Design review: a nanobody against a phage minor tail protein

The starting design is a 117-residue nanobody, modelled with all three CDR loops against strands and adjoining loops of a phage minor tail protein from the Citrobacter freundii complex. Every structure and binding outcome here comes from computation, not experiment.

Target: MSAGTLTLNNNSASVAGTDTTFTTELAAGDFIVVVVGGVPYTLPVLEVNSNTRLTLVSNYTGPRATGAAWSADKKRPNTIPVFSQIIFSSLFSTQ

Starting design: DVQLVESGGGVVQPGGSLRLSCVASGYLSSFRVLGWYRQAPGKEREKVAHIFSDGGTDYADSAKGRFTISRDESKNTVYLQMNSLRPEDTAAYYCRALSALSFREYWGQGTLVTVSS

Co-folded model of the target and the binder:
Amino acid sequence: MSAGTLTLNNNSASVAGTDTTFTTELAAGDFIVVVVGGVPYTLPVLEVNSNTRLTLVSNYTGPRATGAAWSADKKRPNTIPVFSQIIFSSLFSTQ
Amino acid sequence: DVQLVESGGGVVQPGGSLRLSCVASGYLSSFRVLGWYRQAPGKEREKVAHIFSDGGTDYADSAKGRFTISRDESKNTVYLQMNSLRPEDTAAYYCRALSALSFREYWGQGTLVTVSS
Repeated sequence: MSAGTLTLNNNSASVAGTDTTFTTELAAGDFIVVVVGGVPYTLPVLEVNSNTRLTLVSNYTGPRATGAAWSADKKRPNTIPVFSQIIFSSLFSTQ
Repeated sequence: DVQLVESGGGVVQPGGSLRLSCVASGYLSSFRVLGWYRQAPGKEREKVAHIFSDGGTDYADSAKGRFTISRDESKNTVYLQMNSLRPEDTAAYYCRALSALSFREYWGQGTLVTVSS
């Protein structure tokens, strides 16, 4: 499990951390995984803003949560929605 | 495409104040993160402040307690209020916006702040 806890707000793409170290655990394109009210959410990270702030690709749609335990799910090469990767890596491999 | 235009830079004495403005060509609500960065000669560009879509803010340690980022949705403008300015705050200040639509960052051309006695 990752350090610290999250605060998530309904219809917000901004996630705050308490006692978190986002800059060492996450990068853009990674996912955070959190369970709120028994429902698992896997949320893609657009930007890591600081150790205690990150920005999601899409708004979180669950109920407000504070003190939520979480984990990082690291982006794997070639397993991301591959439209951009196919253009960059496979068909024009001279790059 | 997104355009960001900064203004409000100038020369000010230590202890003085300036307010920087950044006017965006689109609605501020189309950005996930809005912020100010600065670059002193010979140094890397560094974060000064971010303002997020939920109204939350984040500051570099060097800015905490002295600078305040804010926004006015009706004017499509982001502000940086800089108080208690010091010579080490001398830099070009850049507005930055991270788009929720394109996932790209956009930058203004910068406004120069000089703090000298």

Numbering is sequential along each chain, not by an antibody scheme. In CDR1, Arg32 and Val33 rest on target Thr55. In CDR2, Phe52 and Asp54 meet target Arg53, and Asp58 hydrogen-bonds to target Ser50. Framework Lys47 bonds to the backbone of target Asn49. CDR3 covers target Leu46, Glu47 and Val57, with binder Glu105 near the like-charged Glu47.

Each round mutates the reference, the best binder so far. Mutated residues are always the binder's.

1. p.Arg32Pro + p.Phe52Gln. Arg32 touches target Ala13 and Thr55 and hydrogen-bonds to Asn59 and the Val57 backbone; Phe52 lies against target Asn49 and Arg53. In our computational screen, the pair is predicted to strengthen binding, and it becomes the reference. Pro32 keeps only the Thr55 contact, but Gln52 hydrogen-bonds to target Arg53, Thr55 and the Leu54 backbone. Binder His50 gains a bond to target Asn49, while binder Asp58 loses its bond to Ser50. Glutamine's amide probably suits this polar strand better than a ring, though neither mutation is tested alone.

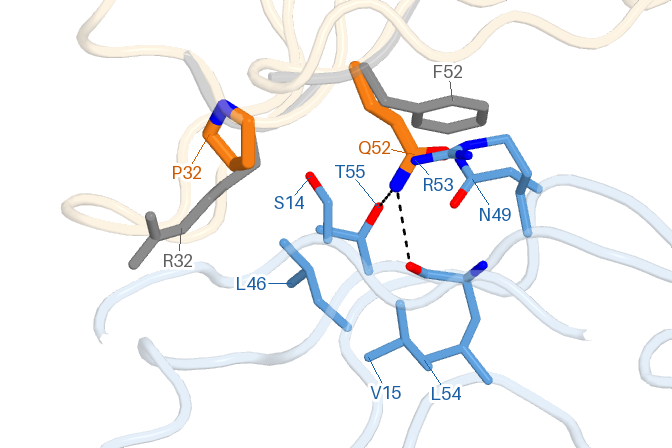
p.Arg32Pro + p.Phe52Gln, with the old binder laid onto the new pose: old side chains are gray, new ones orange, and target residues, including Arg53, Leu54 and Thr55, blue. Only one of the repeated predictions is pictured each time, with dashes for its possible hydrogen bonds; the description keeps to bonds found in a majority of the models.

2. p.Gly56Ser + p.Leu98Met. Gly56 grazes target Arg53, and Leu98 rests on target Leu46 and Glu47. Computed for this pair: much weaker binding to the target. No reliable pose emerges, so contacts cannot explain the loss.

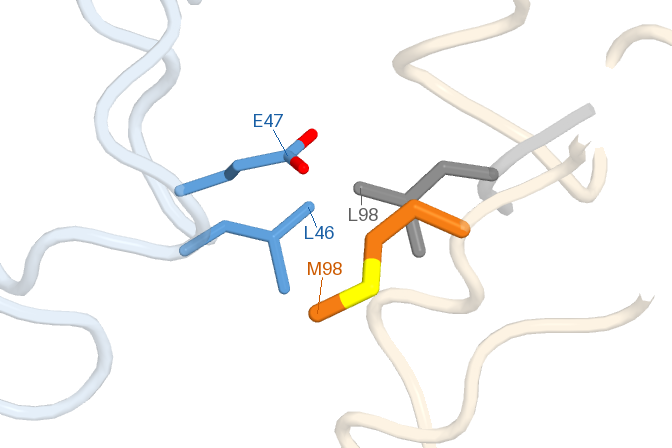
p.Leu98Met beside target Leu46 and Glu47.

3. p.Asp58Thr + p.Leu98Ala. Asp58 sits against target Asn49 and Ser50, and Leu98 against target Leu46 and Glu47. If these mutations are made, binding is expected to be far poorer. The binder shifts, and Thr58 keeps both neighbours while Ala98 has no lasting contact. Alanine may be too short to cover Leu46.

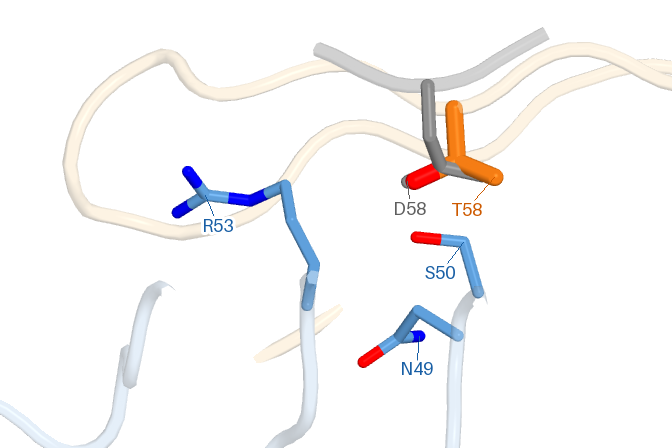
p.Asp58Thr with target Asn49, Ser50 and Arg53.

4. p.Arg96Lys + p.Ser102Phe. Arg96 forms a salt bridge with target Glu47; Ser102 has no regular partner. On this prediction, the pair would make binding much weaker. The binder cannot be placed with confidence. Lysine keeps the charge, so arginine's geometry may matter, or the new ring may disturb CDR3.

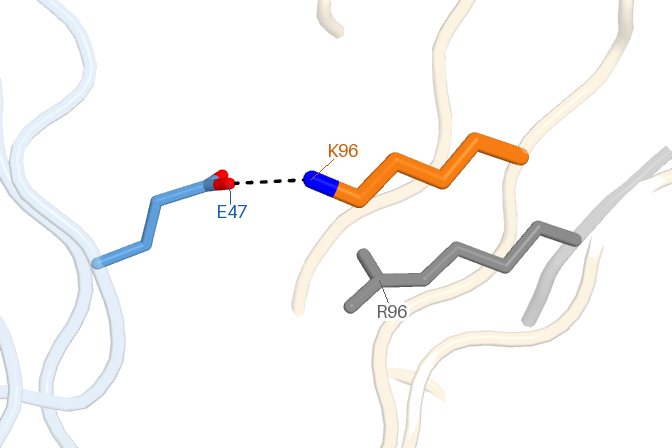
p.Arg96Lys beside target Glu47.

5. p.Leu34Val + p.Gln52Tyr. Leu34 makes no consistent contact, whereas Gln52 bonds to target Arg53, Leu54 and Thr55. Our screen predicts that these mutations weaken binding. The pose moves, and Tyr52 leans on target Asn49 and Arg53 as phenylalanine did. Losing the amide's hydrogen bonds is the likely cost, though Val34 may contribute.

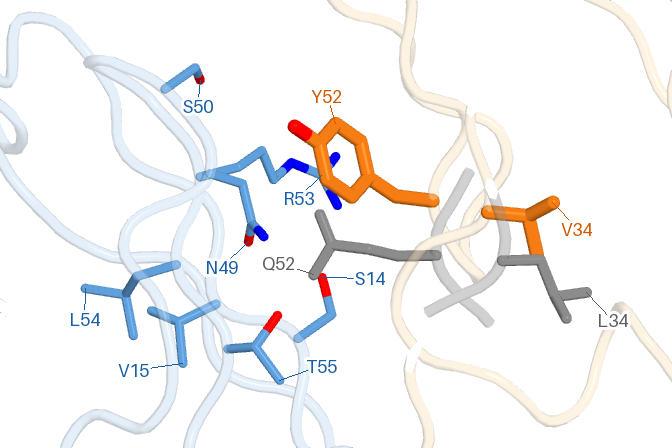
p.Leu34Val + p.Gln52Tyr with target Asn49, Arg53, Leu54 and Thr55.

6. p.Arg96Phe + p.Phe103Lys. Arg96 pairs with target Glu47, and Phe103 covers target Leu46 and Val57. Computed for these mutations: far weaker binding. There is no dependable pose, but phenylalanine cannot form the salt bridge, and lysine may be poorly suited to a nonpolar patch.

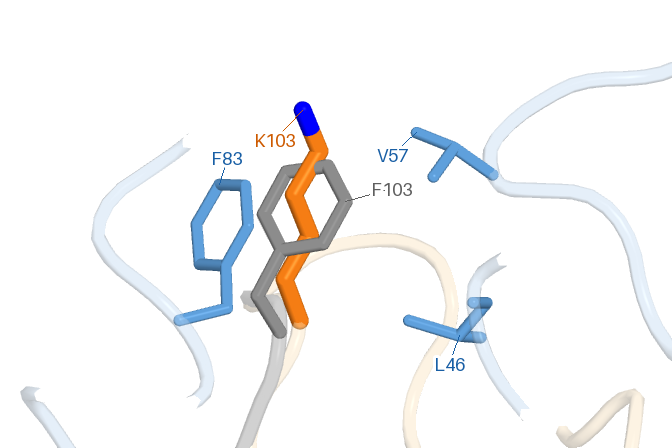
p.Phe103Lys, overlaid on the earlier pose, with target Leu46, Val57 and Phe83.

7. p.Gly56Val + p.Arg96Ser. Gly56 brushes target Arg53, and Arg96 bridges to target Glu47. If both are replaced, predicted binding is much poorer. The binder's placement is uncertain; lost charge at 96 and added bulk at 56 are both plausible causes.

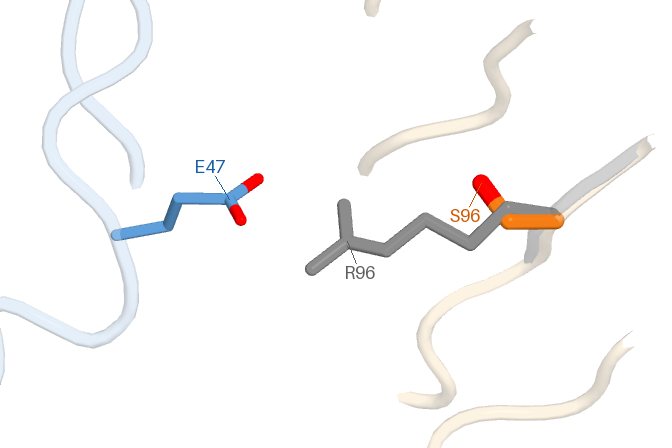
p.Arg96Ser, overlaid on the earlier pose, with target Glu47.

8. p.Asp54Thr + p.Gly56Leu. Asp54 touches target Ser14 and forms a salt bridge with target Arg53, which Gly56 just reaches. On this prediction, the mutations would make binding far weaker. No convincing pose forms. Threonine removes the charge, and leucine may distort a CDR2 turn that needs glycine's flexibility.

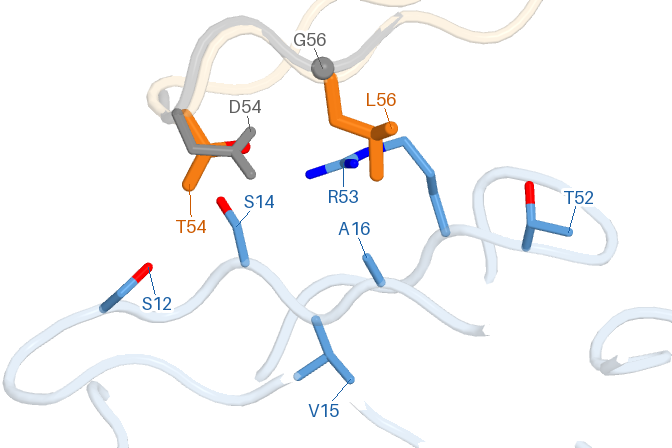
p.Asp54Thr + p.Gly56Leu, overlaid on the earlier pose, with target Ser14 and Arg53.

9. p.Gly56Ser + p.Asp58Glu. Gly56 skims target Arg53, and Asp58 meets target Asn49 and Ser50. In our screen, the pair is predicted to weaken binding sharply. The pose is unresolved. The same result in round 2 casts suspicion on Ser56, without isolating it.

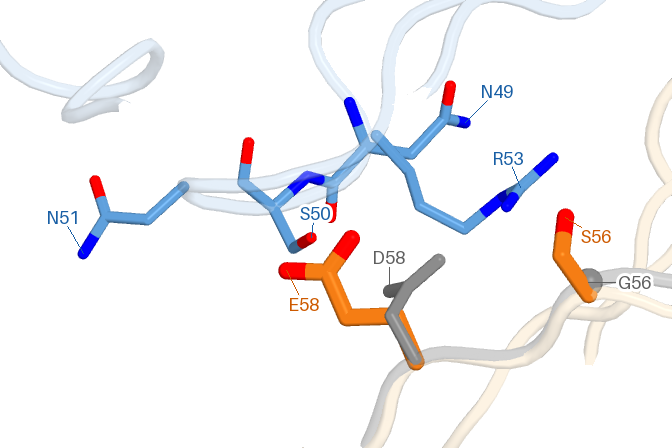
p.Gly56Ser + p.Asp58Glu, overlaid on the earlier pose, with target Asn49, Ser50 and Arg53.

10. p.Leu98Lys + p.Phe103Tyr. Both old residues touch target Leu46, with Leu98 also on Glu47 and Phe103 on Val57. Computed for this pair: weaker binding. Lys98 gains a salt bridge to Glu47 and Tyr103 keeps the ring's contacts, but binder Val33 leaves target Thr55. The new bridge may not repay the cost of stripping water from polar groups.

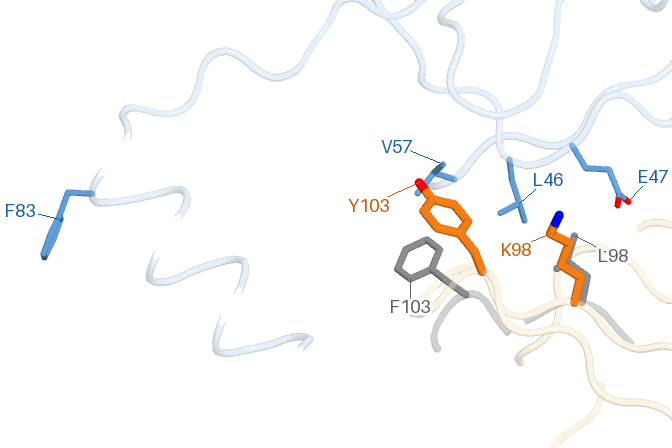
p.Leu98Lys + p.Phe103Tyr with target Leu46, Glu47 and Val57.

11. p.Gln52Ser + p.Asp54Glu. Gln52 bonds to target Arg53, Leu54 and Thr55, while Asp54 engages target Ser14 and Arg53. If these changes are made, binding is expected to be much poorer. No trustworthy pose results. Serine may be too short for the hydrogen bonds, and glutamate too long for the existing salt bridge.

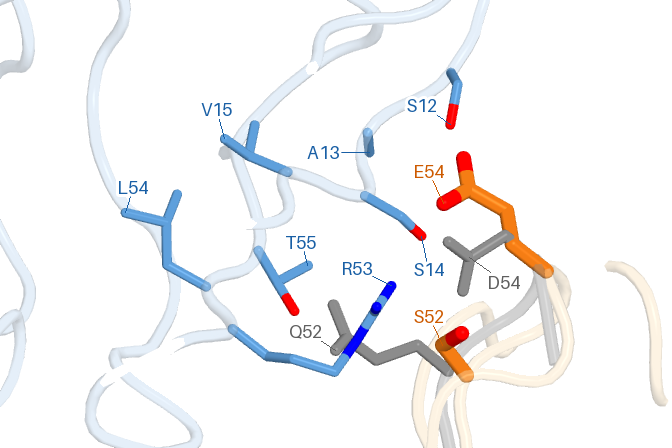
p.Gln52Ser + p.Asp54Glu, overlaid on the earlier pose, with target Ser14, Arg53 and Thr55.

12. p.Ser53Asn + p.Leu98Phe. Binder Ser53 hydrogen-bonds to target Ser14, and Leu98 lies on target Leu46 and Glu47. On this prediction, the pair would make binding much weaker. Either larger side chain could crowd the interface, but no reliable pose is available to check this.

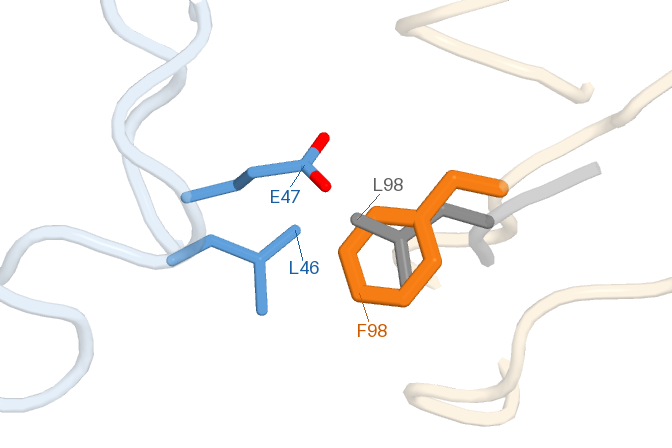
p.Leu98Phe beside target Leu46 and Glu47.

13. p.Arg96Tyr + p.Leu98Lys. Arg96 pairs with target Glu47, which Leu98 touches along with Leu46. Our screen predicts that the pair weakens binding. Tyr96 hydrogen-bonds to Glu47, while Lys98 takes over the salt bridge and bonds to the Leu46 backbone. However, binder Asp54 loses target Ser14 and Arg53, and binder Pro32 leaves target Thr55. Those losses probably outweigh the gains.

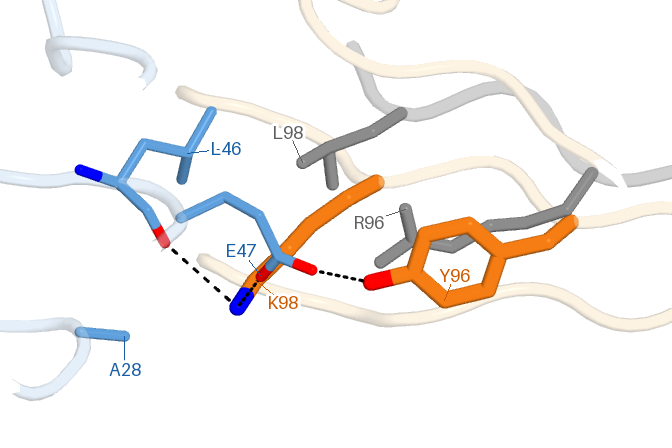
p.Arg96Tyr + p.Leu98Lys with target Ala28, Leu46 and Glu47.

14. p.Asp58Arg + p.Ala100Asp. Asp58 contacts target Asn49 and Ser50, and Ala100 lightly brushes target Leu46 and Val57. Computed for these mutations: far weaker binding. The model settles on no clear pose. Arg58 might repel target Arg53, and Asp100 would put a charge beside nonpolar side chains.

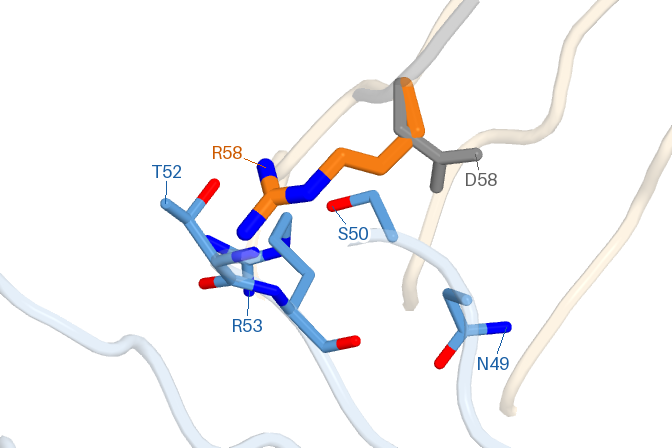
p.Asp58Arg, overlaid on the earlier pose, with target Asn49, Ser50 and Arg53.

15. p.Pro32Val + p.Gly56Glu. Pro32 rests on target Thr55, and Gly56 grazes target Arg53. If both are changed, modelled binding is far poorer. Placement is again unreliable. Glutamate could in principle pair with Arg53, but the recurring pattern suggests that keeping glycine matters more.

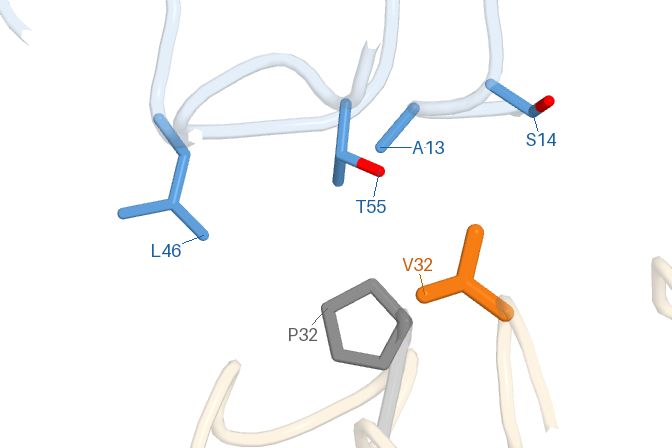
p.Pro32Val with target Ala13, Leu46 and Thr55.

16. p.Leu98Ile + p.Phe103Asn. Leu98 meets target Leu46 and Glu47, and Phe103 meets target Leu46 and Val57. On this prediction, the pair would make binding little different, and the reference stays. Ile98 makes only glancing contact, and Asn103 keeps just Leu46. The ring at 103 appears dispensable here, though the contacts do not explain why thinner packing costs so little.

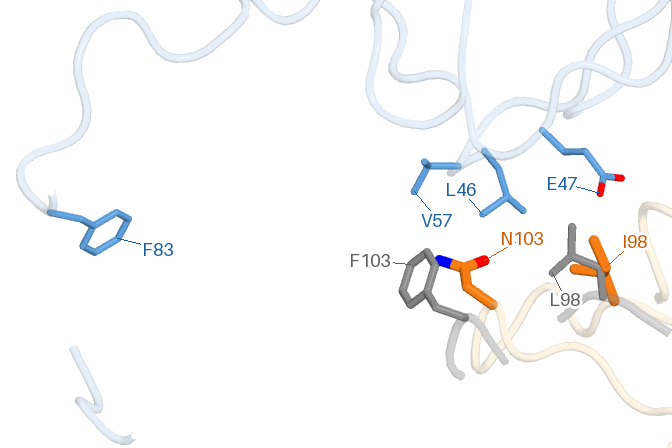
p.Leu98Ile + p.Phe103Asn with target Leu46, Glu47 and Val57.

17. p.Pro32Tyr + p.Ser102Gly. Pro32 touches only target Thr55, and Ser102 has no lasting contact. In our computational screen, the pair is predicted to strengthen binding, and it becomes the reference. Tyr32 spreads across target Ala13, Leu46 and Thr55, while Gly102 gains no partner. The ring probably covers nonpolar surface that proline leaves open, although glycine could also help by relaxing CDR3.

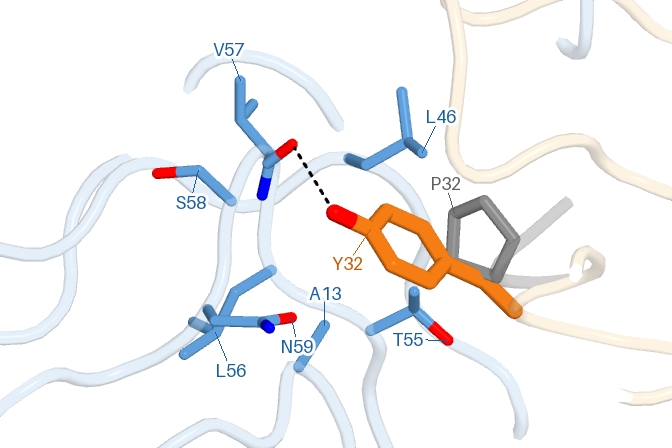
p.Pro32Tyr with target Ala13, Leu46 and Thr55.

The best design overall comes from round 17 and carries p.Arg32Tyr + p.Phe52Gln + p.Ser102Gly relative to the start. Its predicted binding is far better than the starting design's, with moderate confidence in the modelled interface. In that model, binder Glu105 hydrogen-bonds to target Ser93.

Final design: DVQLVESGGGVVQPGGSLRLSCVASGYLSSFYVLGWYRQAPGKEREKVAHIQSDGGTDYADSAKGRFTISRDESKNTVYLQMNSLRPEDTAAYYCRALSALGFREYWGQGTLVTVSS

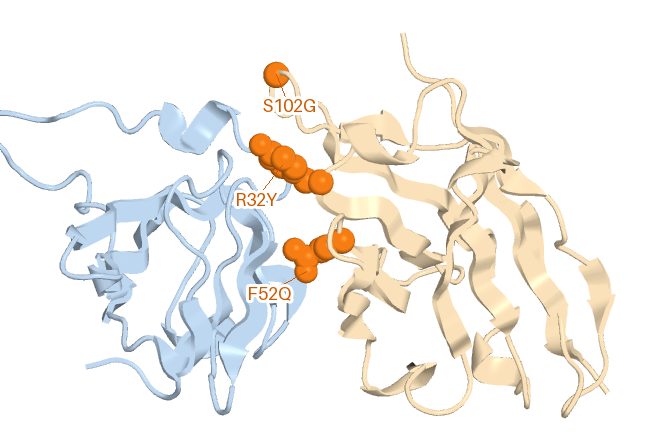
The final complex, with the target pale blue, the binder pale orange and side chains that differ from the start as orange spheres.

The predictions favor a binder that meets the target's polar strand with hydrogen bonds and its nonpolar patch with uncharged packing. On the polar side, that means an amide at binder position 52 for target Arg53, Leu54 and Thr55, supported by binder Ser53 at target Ser14 and binder Lys47, His50 and Asp58 around target Asn49. Around target Leu46, it means a broad aromatic residue at binder 32 and a leucine-sized aliphatic one at 98, with more latitude at 103. Two salt bridges appear worth keeping: binder Asp54 to target Arg53, and binder Arg96 to target Glu47.

The predictions disfavor replacing binder Gly56, Asp54 or Arg96, even with similar residues, as well as a ring or a short side chain at 52 and a positive charge at 98. Because every round changes two residues, each of these preferences remains an inference.